The target was a SnoaL-like domain-containing protein from Aspergillus.

Target sequence: MSSVNLGQMGDGSGAQVATMQFIQQFYTLLDGESPEAAQEWSDMFADDAEFVTPVQTLGGRQAIRAQREEFWTQFPGLKHQPVRVYVSPFSPLDVVVINSYEFTGKDGQHVLSHTAAEFRLVESKDNRLVVQRLEIFLDPTVLGWK

Starting minibinder sequence: MLERLKELLEKAEKGEITEEEVKELAEMAMASDDPLLKFLGILFNPKFGKVNPYMVKQFLEDMIRKEEEQ

Folding the sequences together gives this model.
């Protein structure tokens, strides 16, 4: 499976370039395994943002940050690789990213799976992009969720 | 398969693709041995209610490109 170079996607417009750069930074910080990266990552969300997964809905930056810290504790070393990006023709702020992700399971087996992340971005009052809503589609049994 | 995909792409571009045809596309993707296409077929299942029109068109373009690479 080949990965996508986010810097080469989109039509080259300033708005699409900003969105692609935001998405690249988002996953760089998401894959960080430190309190500092978790804080910077959660700061990319609006204060009242909604984060939806197959097993839970989280509201607000503090809950979103805490989930990230819990996640890397359960899955140390798990990394995301964007492999497809779908940008709405109606708004560069509506984006679906398809990732592959990999980790080592309990039995030492290498696991490769996919997730889709539906982003709704907005501009904050200081003219930076933030995530207002993120919805994740994935098979929860791959992660042992239920 | 390539001819049917091109028919579906034309329908999607005209806004005429039906939910039944999106299901047909999803089934073709799930039959693929490509894990990414299998995942996309699951994502496009109408039961999730999250399919959007621009993803269908782009998905069709991806499937056509893959078929033409063979």

All structures and binding effects here were computed rather than measured, and may be mistaken.

The first candidate combined p.Pro35Glu, p.Leu36Glu and p.Phe39Ile in binder helix 3 with p.Tyr54Phe in helix 4. Pro35 had grazed target His114, and Leu36 had rested on target Val83 and His114. Phe39 had covered target Ile98, His114, Thr115 and Ala116, while Tyr54 had lain against target Ser88 and Pro89. Our calculations indicated that the set disfavored complex formation. The binder could not be placed reliably, and no single change could be blamed. The starting design remained the parent sequence.

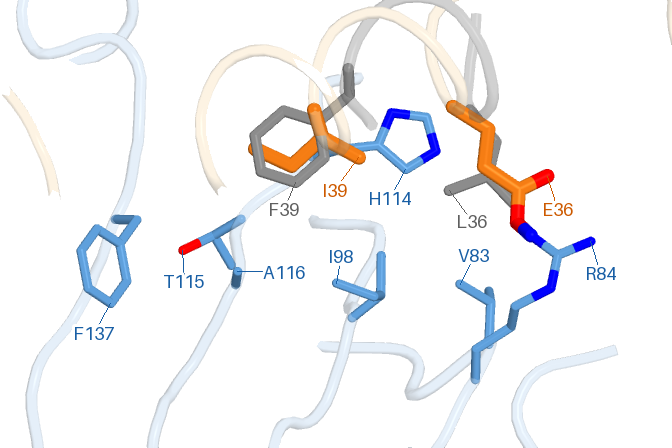
Changes p.Phe39Ile and p.Leu36Glu near target Val83, Ile98 and His114, with old side chains gray, new ones orange and target residues blue. Throughout, dashed lines are the polar contacts of just the one model drawn; a bond that most other predictions lack is treated as absent in the text.

The next change was p.Pro46Lys in helix 3, where the proline had made no lasting contact with the target. Under this variant, interaction was predicted to be favored. Lys46 lay against target Phe137, as the hydrocarbon stem of a lysine can on an aromatic ring. Replacing proline also restored a backbone NH and may have eased strain in the helix. This candidate became the parent sequence.

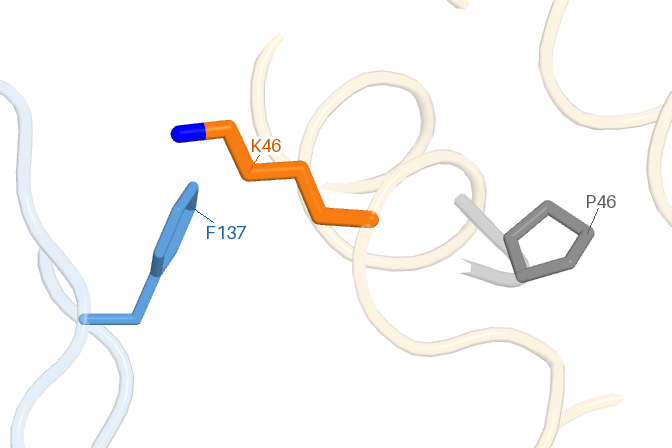
Change p.Pro46Lys beside target Phe137, with the old binder superimposed on the new pose.

In helix 4, p.Asp62Gln replaced an aspartate that had formed a salt bridge with target Arg84. In its presence, predicted binding appeared greatly diminished, and the change was dropped. No dependable binding arrangement emerged. Glutamine is longer and uncharged, so the likely cost was the loss of a well-placed carboxylate opposite the arginine.

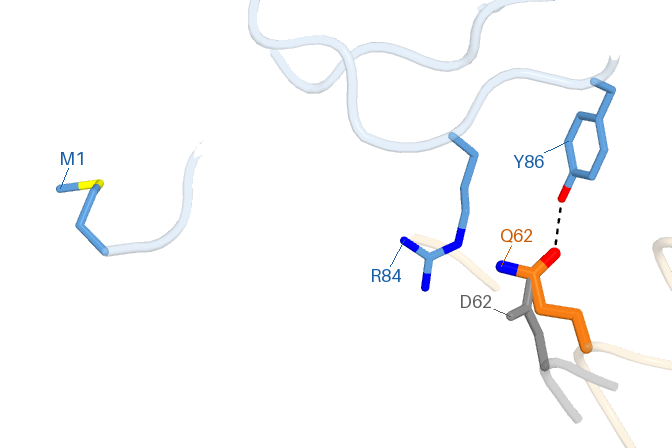
Change p.Asp62Gln with target Arg84 and Tyr86.

Another candidate carried p.Leu36Ile, p.Phe39Glu and p.Lys47Arg in helix 3, plus p.Pro53Asp in helix 4. In the parent sequence, Leu36 had touched target Val83 and Arg84, and Phe39 had spanned target Ile98, His114 to Ala116 and Phe137. Lys47 had formed salt bridges with target Glu118 and Glu135, whereas Pro53 had no regular partner. The model output was severely impaired binding, and the set was discarded. The binder's position was uncertain. Burying a charge at 39 on a largely nonpolar patch was a plausible cause, though it was not tested alone.

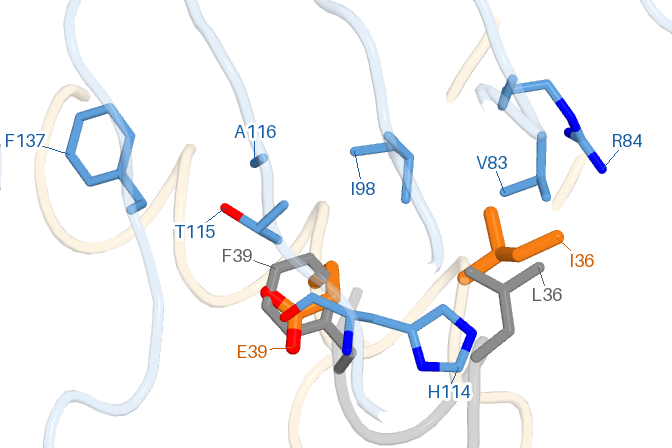
Changes p.Phe39Glu and p.Leu36Ile near target Val83, Ile98 and Phe137.

The change p.Lys46Arg kept the positive charge of the residue that had leaned on target Phe137. Our calculations indicated that it was roughly neutral toward complex formation, so lysine stayed. Arg46 made no persistent target contact. Since losing the Phe137 contact cost so little, the earlier gain may have owed more to removing proline.

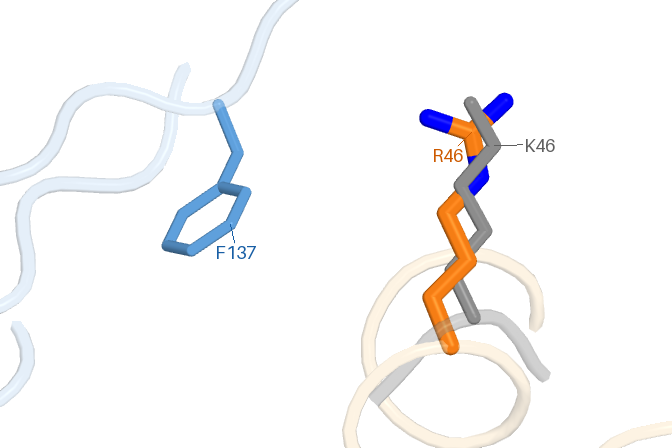
Change p.Lys46Arg beside target Phe137.

Next, p.Pro35Leu, p.Leu37Phe and p.Lys46Gly in helix 3 were joined by p.Asp62Glu. Pro35 had brushed target His114, Leu37 had been free of steady contacts, Lys46 had met target Phe137, and Asp62 had paired with target Arg84. Under this variant, interaction was predicted to be strongly disfavored, and the parent sequence was kept. The complex was not modeled with confidence. Glycine could have loosened the helix, or the longer glutamate could have misplaced its charge, but these effects were not separable.

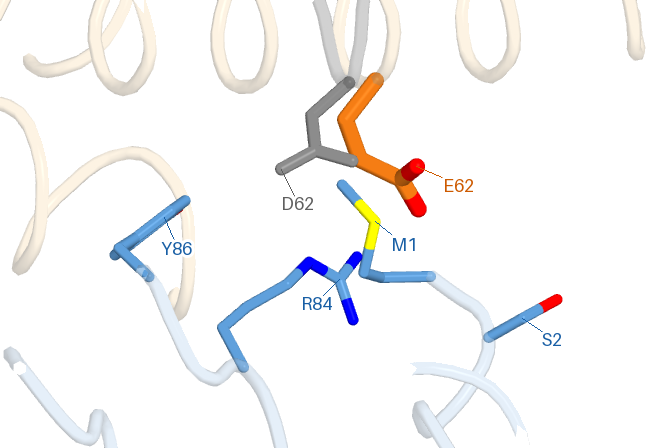
Change p.Asp62Glu near target Arg84 and Tyr86, with the variant superimposed on the earlier design's pose.

On its own, p.Phe39Ser removed the ring that had lain across target Ile98, His114 to Ala116 and Phe137. In its presence, computed binding appeared diminished, and it was not retained. No trustworthy pose was found. A small polar serine probably left these strands without enough nonpolar cover.

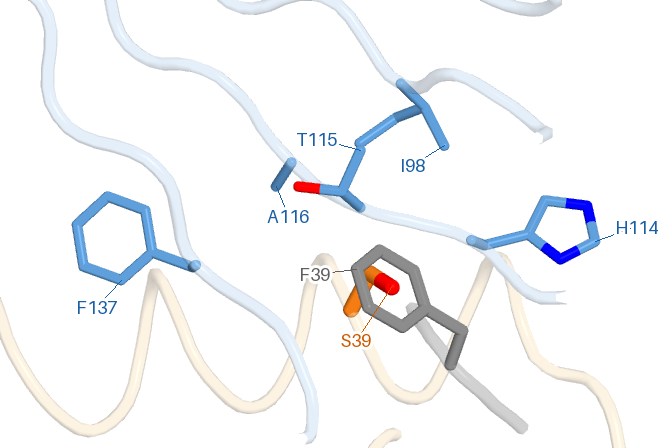
Change p.Phe39Ser facing target Ile98, His114, Thr115, Ala116 and Phe137.

The following candidate combined p.Phe39Trp and p.Lys47Arg with p.Met55Ser and p.Gln58Ile in helix 4. Phe39 had occupied the patch around target Ile98 and Ala116, and Lys47 had bridged to target Glu118 and Glu135. Met55 had contacted target Tyr86 and Val96, and Gln58 had also rested on that tyrosine. The model output was heavily impaired binding, and the candidate was set aside. Its placement was unresolved. Tryptophan may have crowded the patch while serine withdrew nonpolar contact, although neither change was isolated.

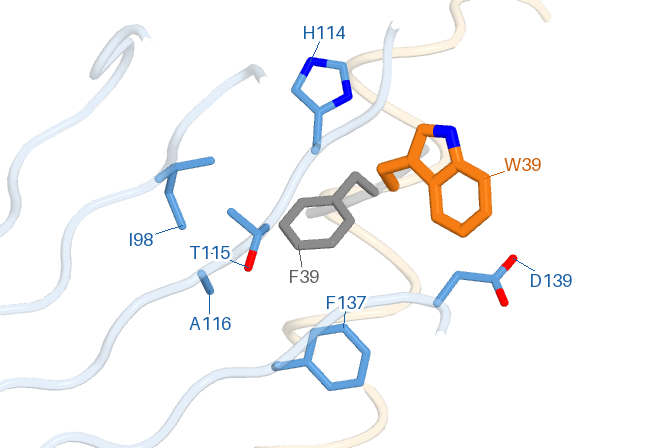
Change p.Phe39Trp near target Ile98, Ala116 and Phe137, with the variant superimposed on the earlier design's pose.

Then came p.Leu36Glu, p.Lys46Pro, p.Asn52Asp and p.Pro53Gly. Leu36 had sat against target Val83 and Arg84, and Lys46 against target Phe137. Neither Asn52, in the loop before helix 4, nor Pro53 had engaged the target consistently. Our calculations indicated that the combination strongly disfavored complex formation, and it was dropped. There was no reliable pose to inspect. Restoring proline at 46 undid the earlier gain, and glycine at 53 may have added flexibility, but the share of each change was unknown.

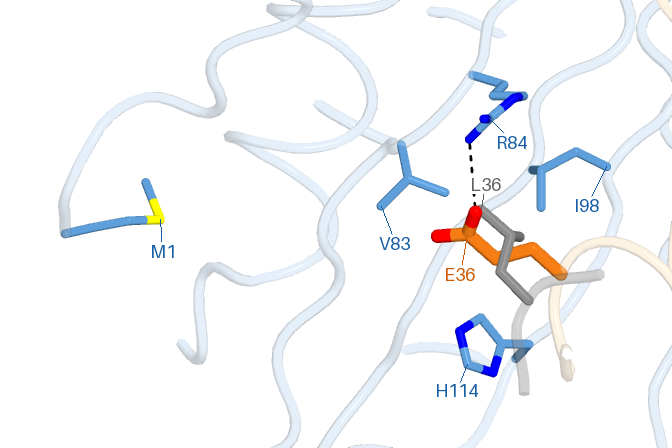
Change p.Leu36Glu near target Val83, Arg84 and His114.

The change p.Asp34Gly fell in the loop before helix 3, at a residue with no stable target contact. Under this variant, interaction was expected to be strongly disfavored, so aspartate stayed. The binder could not be positioned with confidence, and contacts did not explain the loss. Aspartate often caps the start of a helix, so it may have supported the binder's own fold.

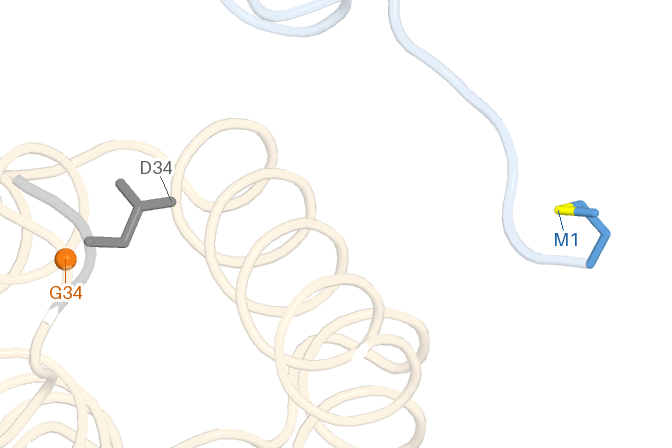
Change p.Asp34Gly with target Met1.

In helix 3, p.Leu37Tyr replaced a leucine that had not regularly reached the target. In its presence, predicted binding appeared essentially unaffected, and the parent sequence stood. Tyr37 formed a hydrogen bond to target Arg84. That bond may have done little more than replace one with water.

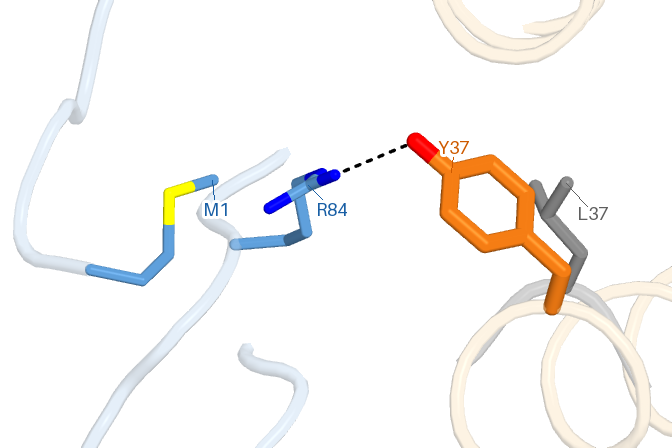
Change p.Leu37Tyr with target Arg84 and Met1.

Further along that helix, p.Leu43Ile altered a residue that had nestled against target Ala116 and Phe137. The model output was practically unaltered binding, and leucine was kept. Ile43 touched the same residues, suggesting that either shape supplied adequate nonpolar bulk.

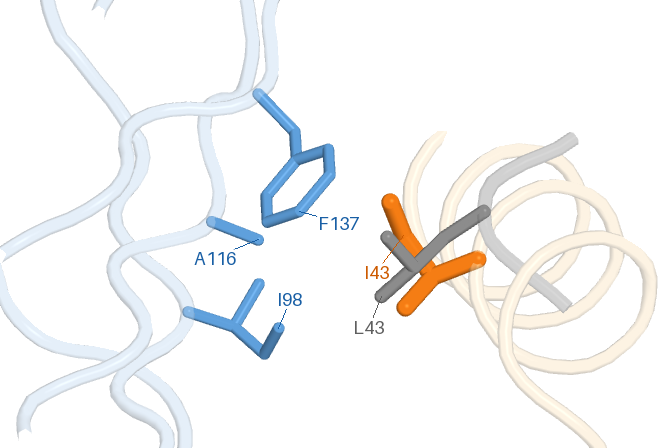
Change p.Leu43Ile near target Ala116 and Phe137.

Another helix 3 candidate carried p.Pro35Arg, p.Leu36Ala, p.Leu40Lys and p.Ile42Val. Pro35 and Ile42 had only skimmed target His114 and Phe137, respectively. Leu36 had met target Val83 and Arg84, and Leu40 had pressed on target Ile98. Our calculations indicated that the set sharply disfavored complex formation, and it was discarded. No credible arrangement was obtained. Lysine against the nonpolar Ile98 was a likely liability, and the added positive charge may have clashed with target Arg84, but neither idea was tested separately.

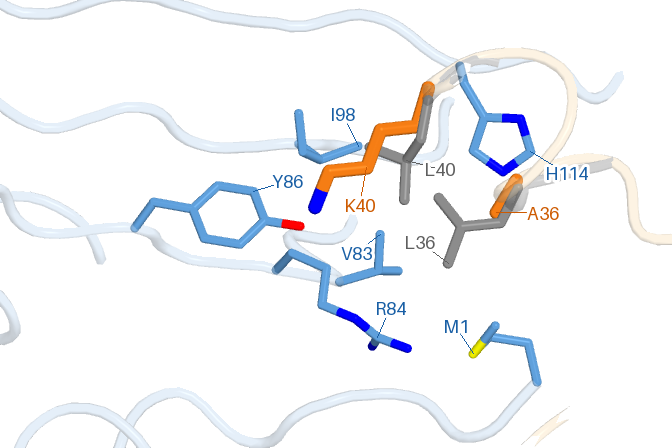
Changes p.Leu36Ala and p.Leu40Lys near target Val83, Arg84 and Ile98, with the variant superimposed on the earlier design's pose.

With p.Asp62Trp, a large aromatic residue replaced the salt-bridge partner of target Arg84. Under this variant, interaction was predicted to be heavily disfavored, and aspartate was retained. The pose was again uncertain. Tryptophan can stack on arginine, but like glutamine it lacks the negative charge that this site seemed to need.

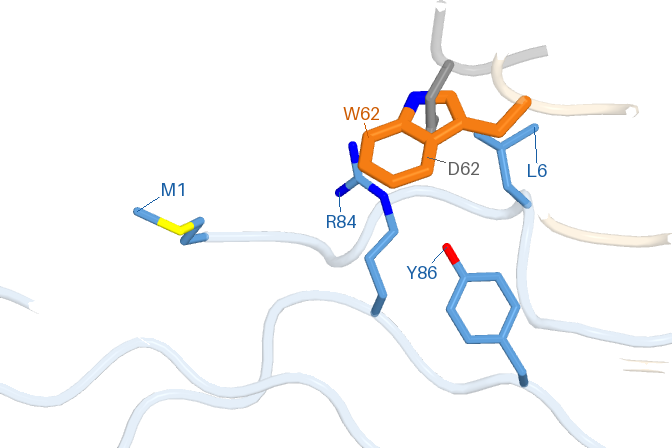
Change p.Asp62Trp near target Arg84 and Tyr86.

The next candidate joined p.Leu36Phe to p.Pro53Phe, p.Gln58Leu and p.Asp62Gln. Leu36 had contacted target Val83 and Arg84, Pro53 had lacked a steady partner, Gln58 had lain on target Tyr86, and Asp62 had paired with target Arg84. In the presence of these changes, computed binding appeared greatly diminished, and they were dropped. The binder had no well-defined placement. Since p.Asp62Gln had been very costly alone, it could have accounted for the result, leaving the other changes unjudged.

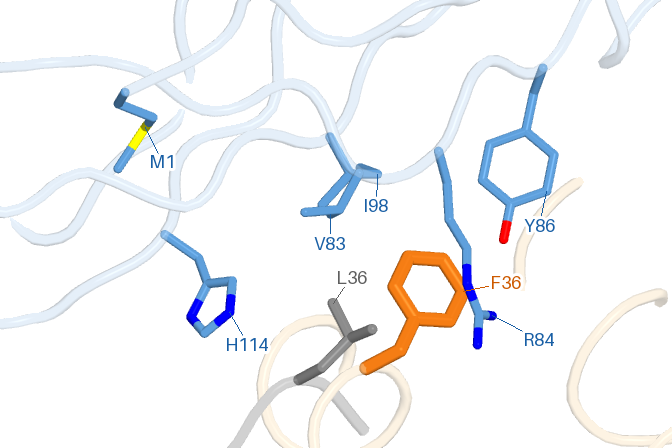
Change p.Leu36Phe near target Val83, Arg84 and Tyr86.

A further candidate combined p.Leu36Glu, p.Phe39Ile, p.Leu40Val and p.Asn52Asp. Leu36 had touched target Val83 and Arg84, and Phe39 had covered target Ile98, His114 to Ala116 and Phe137. Leu40 had rested on target Ile98, while Asn52 had made no lasting contact. The model output was greatly improved binding, and this became the parent sequence.

Glu36 kept the contact with target Val83, and Val40 the one with target Ile98. Ile39 still covered target Ile98 and His114 to Ala116, but reached Leu138 in place of Phe137. Asp52 lightly touched target Ser88. Elsewhere, binder Pro35 settled onto target His114, binder Ile42 met target Asp139, and binder Leu43 shifted from target Ala116 to Val96. Binder Arg65 no longer lay close to the like-charged target Arg84. The smaller branched residues may have let helix 3 seat better, but no change could be credited alone. Indeed, p.Leu36Glu and p.Phe39Ile had both appeared in the first candidate, with Pro46 still present and different accompanying changes, so their value probably depended on context.

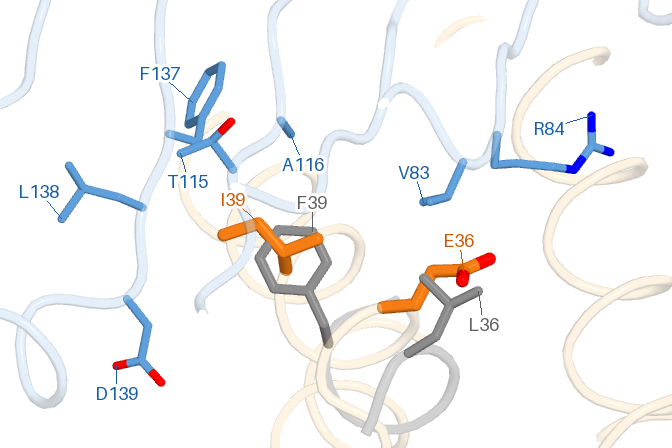
Changes p.Phe39Ile and p.Leu36Glu near target Val83, Ala116, Phe137 and Leu138.

That candidate was the best overall, with a confidently modeled interface and far better predicted binding than the start. It carried p.Leu36Glu, p.Phe39Ile, p.Leu40Val, p.Pro46Lys and p.Asn52Asp.

Final sequence: MLERLKELLEKAEKGEITEEEVKELAEMAMASDDPELKIVGILFNKKFGKVDPYMVKQFLEDMIRKEEEQ

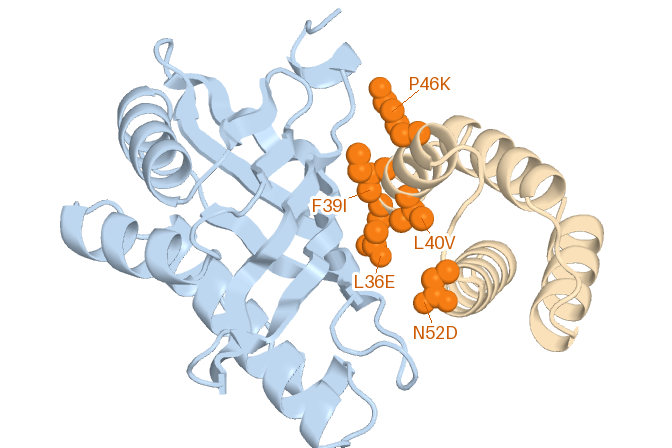
The whole final complex, with the target pale blue, the binder pale orange and side chains that differ from the start as orange spheres.

Overall, the predictions favored a nonpolar helix 3 face over target Val96, Ile98, His114 to Ala116 and Phe137. Binder Ile39 and Val40 served there as a compact pair, with leucine at 43, where isoleucine was also tolerated. Binder Glu36 lay on target Val83, and position 46 did better with lysine or arginine than with proline. In helix 4, binder Met55, Gln58 and Phe59 gathered around target Tyr86, and binder Tyr54 covered target Ser88 and Pro89.

The favored design also matched charges, pairing binder Asp62 with target Arg84, binder Lys47 with target Glu118 and Glu135, and binder Lys38 with target Asp139. Of these, only Asp62 was changed alone, and both neutral replacements were very costly. The predictions argued for keeping that aspartate and for avoiding glycine at binder position 34, serine at 39 and proline at 46. Less directly, they cautioned against charge at 39 or 40 and tryptophan at 39.